# Mutations in a nanobody against yeast ribosomal protein uS19

Our target was small ribosomal subunit protein uS19 from Saccharomyces cerevisiae.

Target sequence: SQAVNAKKRVFKTHSYRGVDLEKLLEMSTEDFVKLAPARVRRRFARGMTSKPAGFMKKLRAAKLAAPENEKPAPVRTHMRNMIIVPEMIGSVVGIYNGKAFNQVEIRPEMLGHYLGEFSITYTPVRHGRAGATTSRFIPLK

Starting nanobody, numbered sequentially along the chain: QLQLVESGGGLVQAGGSMRLSCAASRNIRYDLMGWHRQAPGKQRELVAKINKDDMDYADSVKGRFTISRDNTKNTVYLQMNSLKVEDTAVYYCAARSFSTNIFYWGQGTQVTVSS

Predicted starting complex, target first:
């Protein structure tokens, strides 16, 4: 890659629960999950036999299938509360927002965040409510 | 940066076996790793690739070649069995960085299959 950007990549622009980005990128997913909240840890402890395991399998398949010069094909999911783990980096994910799947490339700085943070929830304009034309419900882009 | 160094190439008789190794300069746990080859006068072609437990092979080597890796040694292997003269090529280790999608290549190792 770019020699100038190598120095920028060593800046500690992200840490997660006391572990800096460089160390996070070297961790196994199992070790990374140990840093996550208990609810997330319990989900992973079930052996990945639920929706998260199927989603991760699709991500791996998309990366394997991608042509040399192309990003992996997007994989859609409704799991807005799925925490971003190291294995997901470099994948392209379509994240449901209530109406559509917003496409996002998973970057290293997103580790430890939930998928839903990168797909803003759609809030349609409501008719018949008090102040139905209020600025509170201005149409979203 | 990722550096890749291939080893294990050489001369082998048709029908024989050979194992190539690719040592990486860092953890390759999440990278897409692969082997490519380039025969004289031909374009470089994919031989095999591996991501975690998922492997894919070119049709011409399926059943004869096996890609594997040892993450504790940061090493990728290509076991080549039932070698044919047409397998003669320079074999390159390649990695697509999981964090940047940048491809890195080794310098290559010559494999020569004699009849």
């Amino acid at each position: 890659s770019q020699a100038v950007n190598a120095k920028k990549r060593v800046f500690k622009t992200h840490s997660y629960r006391g572990v800096d980005l460089e160390k996070l990128l070297e961790m196994s997913t199992e070790d990374f999950v140990k840093l996550a909240p208990a609810r997330v840890r319990r989900r992973f402890a079930r052996g990945m036999t639920s929706k998260p395991a199927g989603f991760m399998k699709k991500l791996r398949a998309a990366k394997l299938a991608a042509p040399e010069n192309e990003k992996p094909a997007p994989v859609r999911t409704h799991m807005r509360n799925m925490i971003i783990v190291p294995e997901m980096i470099g994948s392209v994910v379509g994240i449901y927002n209530g109406k559509a799947f917003n496409q996002v490339e998973i970057r290293p700085e997103m580790l430890g965040h939930y998928l839903g943070e990168f797909s803003i929830t759609y809030t349609p304009v409501r008719h018949g409510r008090a102040g139905a034309t209020t600025s509170r419900f201005i149409p979203l882009k | 940066q990722l550096q890749l160094v291939e080893s294990g190439g050489g001369l082998v008789q048709a029908g024989g076996s050979m194992r190539l190794s690719c040592a990486a300069s860092r953890n390759i746990r999440y990278d897409l790793m692969g082997w490519h080859r380039q025969a004289p006068g031909k374009q470089r072609e994919l031989v095999a690739k591996i991501n975690k437990d998922d492997m894919d092979y070119a049709d011409s080597v399926k059943g004869r070649f096996t890609i594997s890796r040892d993450n504790t040694k940061n090493t990728v292997y290509l076991q080549m069995n039932s070698l044919k003269v047409e397998d003669t090529a320079v074999y390159y280790c390649a990695a697509r960085s999981f964090s940047t999608n940048i491809f890195y290549w080794g310098q290559g190792t010559q494999v020569t299959v004699s009849s």

Every structure, and every gain, loss or tie in binding, was computed rather than measured.

## Arginine 29 to glutamate, asparagine 51 to tyrosine

With these mutations made, the starting design, our first incumbent, remained the better predicted binder. In CDR1, Arg29 had rested against target Met27 and Ser28, whereas Glu29 sat near target Glu30, suggesting charge repulsion. In CDR2, Tyr51 reached target Lys63 and Glu87, but binder Asp54 lost its salt bridge to target Arg60.

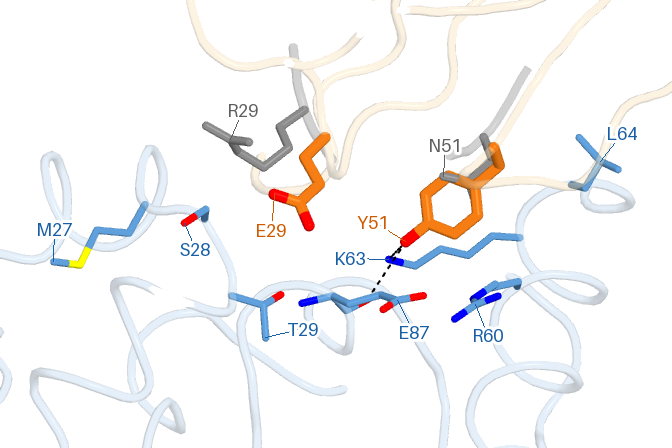
Arginine 29 to glutamate and asparagine 51 to tyrosine, with old side chains gray, new ones orange, and target residues including Met27, Ser28, Arg60 and Glu87 blue. In every panel, a dashed line is a polar contact in that particular model; the text goes by what most predictions agree on, which may be fewer bonds.

## Asparagine 51 to tyrosine

Alone, this mutation was predicted to leave the nanobody slightly better able to bind. Asn51 had hydrogen-bonded to the backbone of target Arg60. The larger tyrosine lay against target Arg60 and Lys63, whose long hydrocarbon stems can support a ring, and hydrogen-bonded to Lys63 and the backbone of target Glu87. This variant became the incumbent, and it implicated Glu29 in the previous loss.

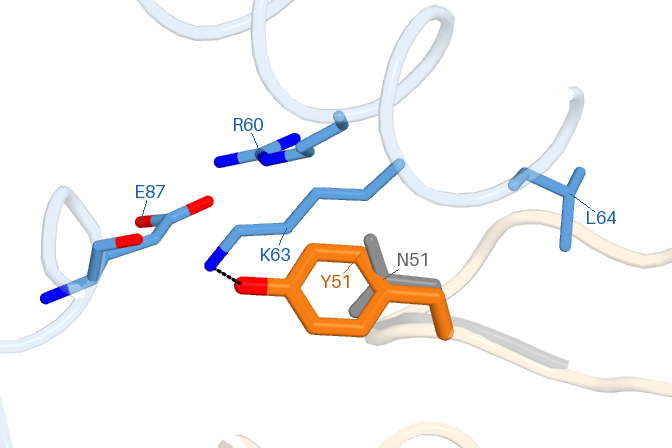
Asparagine 51 to tyrosine, with target Arg60, Lys63, Leu64 and Glu87.

## Tyrosine 30 to methionine

The computed verdict here was a worse binder. Tyr30 had touched target Met27, Pro86 and Glu87 and hydrogen-bonded to the target backbone at Met27 and Thr29. Methionine, lacking both ring and hydroxyl, met target Leu25 and Glu87 without those bonds. Neighboring binder Arg29 also lost its hold, and new contacts from binder Arg26 apparently did not compensate.

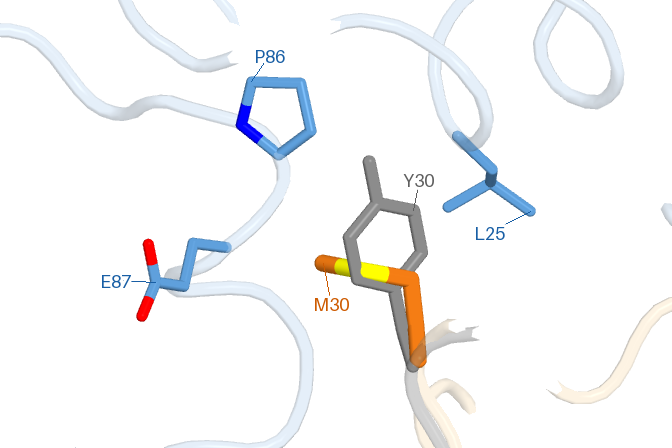
Tyrosine 30 to methionine, with the old binder overlaid on the new pose beside target Leu25, Pro86 and Glu87.

## Aspartate 56 to isoleucine

This variant was expected to bind on par with the incumbent, which stayed. Both side chains leaned on target Leu64. You might expect a hydrophobic partner to suit leucine better, but neither that pairing nor a new hydrogen bond from binder His36 to target Glu68 brought a net benefit.

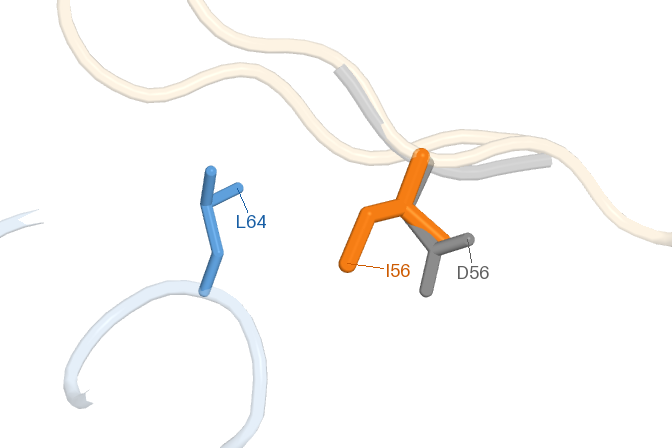
Aspartate 56 to isoleucine, with target Leu64.

## Arginine 29 to leucine

With leucine here, the prediction was that the incumbent probably remained the better binder. Arg29 had hydrogen-bonded to the backbone of target Glu26 and lain along Met27 and Ser28. The shorter, nonpolar leucine only grazed those residues, which could explain a loss.

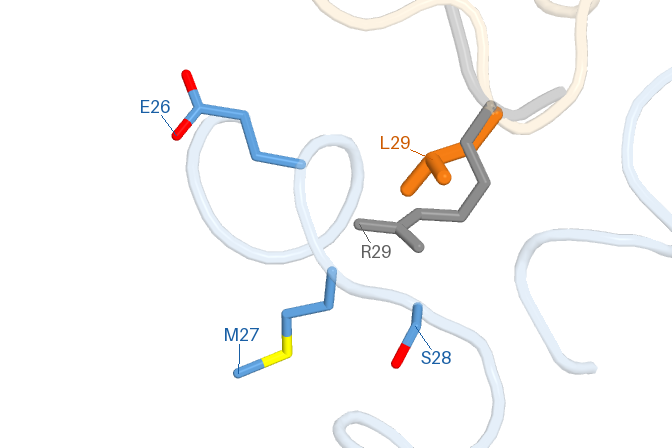
Arginine 29 to leucine, with target Glu26, Met27 and Ser28.

## Methionine 55 to threonine, aspartate 56 to glutamate

This pair was predicted to leave the nanobody about as able to bind, and was not kept. Binder position 55 hardly reached target Leu64 before or after, and Glu56 preserved aspartate's charge and its contact with that leucine.

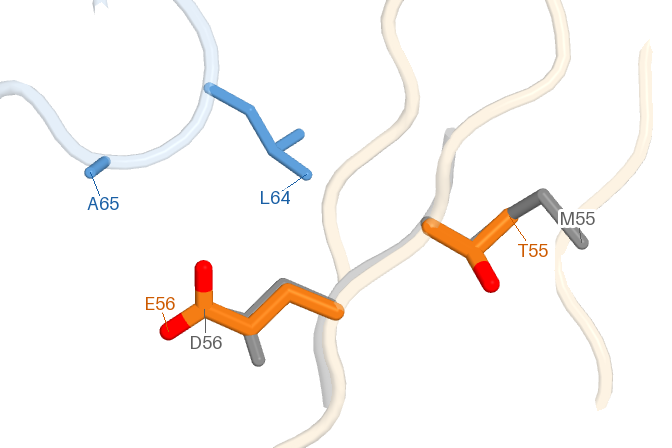
Methionine 55 to threonine and aspartate 56 to glutamate, with target Leu64 and Ala65.

## Lysine 52 to methionine, serine 99 to alanine

The computed verdict was a roughly neutral change, so the incumbent stayed. Met52 touched target Arg60 and Glu87 just as lysine had, suggesting that the charge was dispensable. In CDR3, position 99 remained at the fringe, near target Ile89 and Pro108.

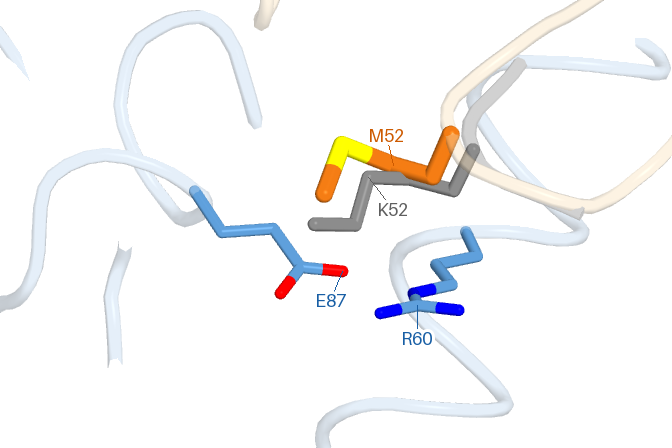
Lysine 52 to methionine, with target Arg60 and Glu87.

## Lysine 52 to methionine, phenylalanine 103 to asparagine

With these mutations, the incumbent was outperformed in predicted binding, and both were carried forward. Met52 again preserved lysine's contacts. Phe103 had rested on target Glu68, while Asn103 hydrogen-bonded to target Asn69. A small amide plausibly suited this polar, acidic loop better than a hydrophobic ring, although Asn103 was never tried alone.

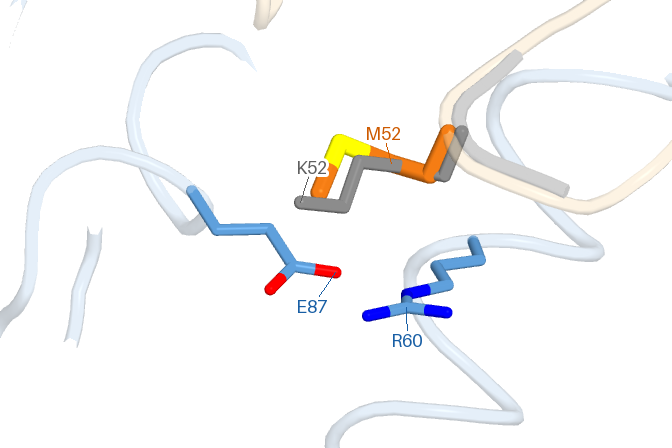
Lysine 52 to methionine, beside target Arg60 and Glu87.

## Arginine 29 to leucine, isoleucine 102 to arginine

This variant was expected to bind more strongly than the incumbent, and replaced it. Leu29 again gave up arginine's hold on target Glu26 through Ser28, and binder position 102 had no stable partner before or after.

Elsewhere, binder Tyr30 gained target Leu25, binder Leu32 met target Leu64, and binder Arg96 hydrogen-bonded to the backbone of target Pro67, while Tyr30 and Phe98 of the binder shed other contacts. The mutated residues' own contacts did not explain the gain. Since Leu29 alone had probably hurt an earlier incumbent, we could credit only the pair in this setting.

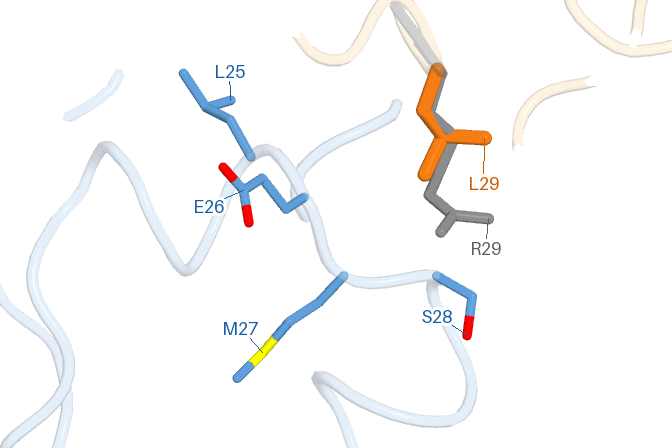
Arginine 29 to leucine, with target Leu25, Glu26, Met27 and Ser28.

## Aspartate 56 to glutamate

This mutation left modelled binding about the same and was not adopted. The longer acid still rested on target Leu64, another sign of a tolerant position.

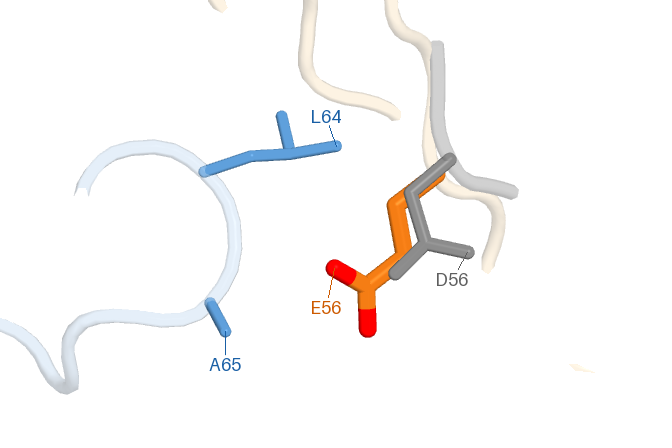
Aspartate 56 to glutamate, with target Leu64 and Ala65.

## Aspartate 53 to glutamate, aspartate 54 to leucine

The prediction for this pair was a worse binder. Both aspartates had only skimmed the target. Glu53 now formed a salt bridge with target Arg60, and Leu54 lay against target Arg60 and Ala61. However, binder Asn27, Tyr30 and Leu32 lost their respective contacts with target Glu26, Leu25 and Leu64. Gains in CDR2 may have come at the expense of the fit of CDR1.

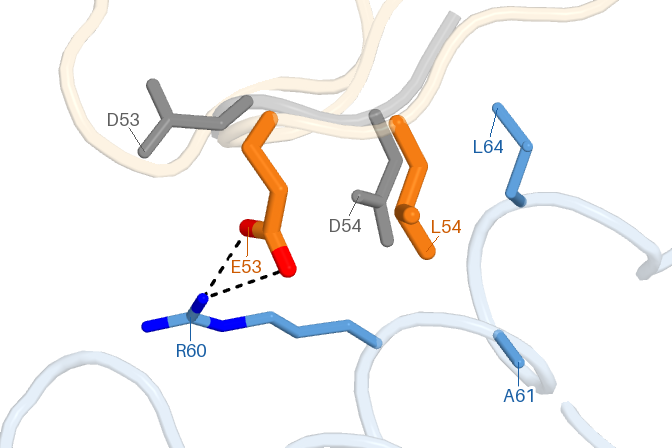
Aspartate 53 to glutamate and aspartate 54 to leucine, with target Arg60, Ala61 and Leu64.

## Tyrosine 30 to phenylalanine, methionine 55 to valine

This variant was expected to bind more weakly than the incumbent. Phe30 kept a ring against target Pro86 and Glu87 and touched Ser28, but lost target Leu25 and Met27, including the backbone hydrogen bond. Binder position 55 stayed marginal. The missing hydroxyl therefore seemed the likelier cause, though the mutations were not separated.

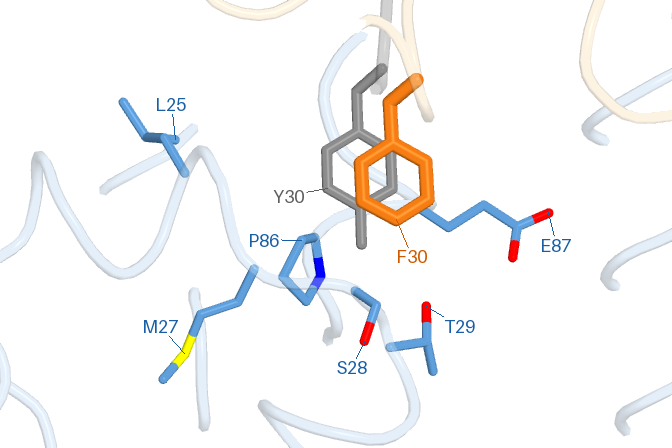
Tyrosine 30 to phenylalanine, with target Leu25, Met27, Ser28, Thr29, Pro86 and Glu87.

## Leucine 29 to isoleucine, arginine 96 to lysine

Against this pair, the incumbent remained the better predicted binder. Ile29 made firmer contact with target Glu26 than leucine had. Arg96 had hydrogen-bonded to the target backbone at Pro67 and Glu70, whereas lysine kept only Glu70. Arginine's broad guanidinium group may have spanned that loop better, but CDR1 contacts also shifted, so either mutation could have been responsible.

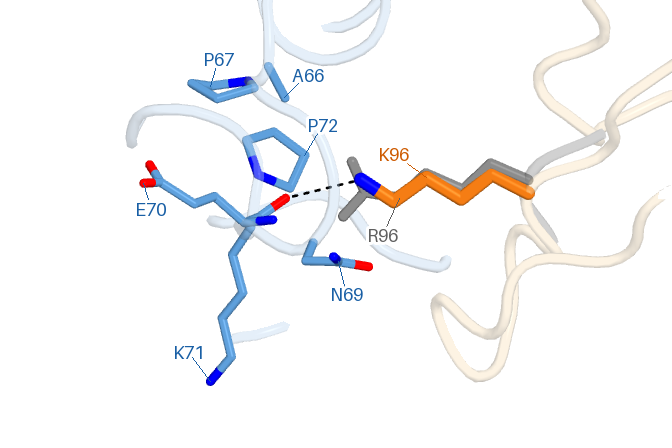
Arginine 96 to lysine, with target loop residues including Pro67 and Glu70.

## Asparagine 27 to lysine, aspartate 56 to leucine

These mutations were predicted to leave binding about level, and the incumbent stayed. Lys27 touched target Glu26 as asparagine had, without forming a salt bridge, and Leu56 simply took over the contact with target Leu64.

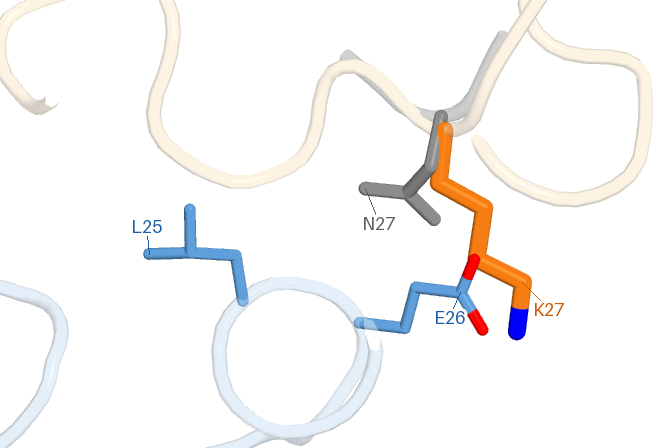
Asparagine 27 to lysine, with target Leu25 and Glu26.

## What the predictions favored

The best design combined asparagine 51 to tyrosine, lysine 52 to methionine, phenylalanine 103 to asparagine, arginine 29 to leucine and isoleucine 102 to arginine. Its predicted binding ranked far above the start, and its interface was modelled with confidence.

Final sequence: QLQLVESGGGLVQAGGSMRLSCAASRNILYDLMGWHRQAPGKQRELVAKIYMDDMDYADSVKGRFTISRDNTKNTVYLQMNSLKVEDTAVYYCAARSFSTNRNYWGQGTQVTVSS

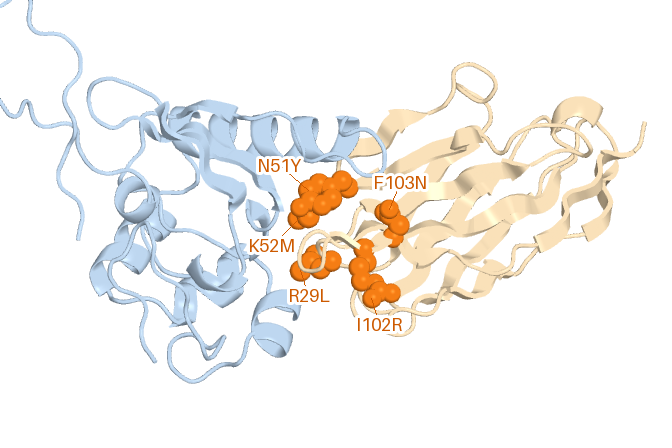
The whole final complex, with the target pale blue, the binder pale orange and side chains that differ from the start as orange spheres.

So what did this target want? The predictions favored tyrosines at binder positions 30 and 51, each combining ring contacts with hydrogen bonding, the first around target Met27 and Pro86, the second around target Arg60 and Lys63. They favored polar partners for the target loop from Pro67 to Glu70, supplied by binder Arg96 and Asn103. Binder Leu32, Lys49 and Asp56 surrounded target Leu64, while binder Phe98 lay against target Lys63, Pro72 and Gly90.

On the binder, position 56 accepted acidic or hydrophobic side chains, position 52 appeared to need no charge, and Leu29 and Arg102 were supported only as a pair. The predictions argued against glutamate at 29, against replacing Tyr30, and against the pairings of Ile29 with Lys96 and Glu53 with Leu54, where new contacts in one place came with losses in another.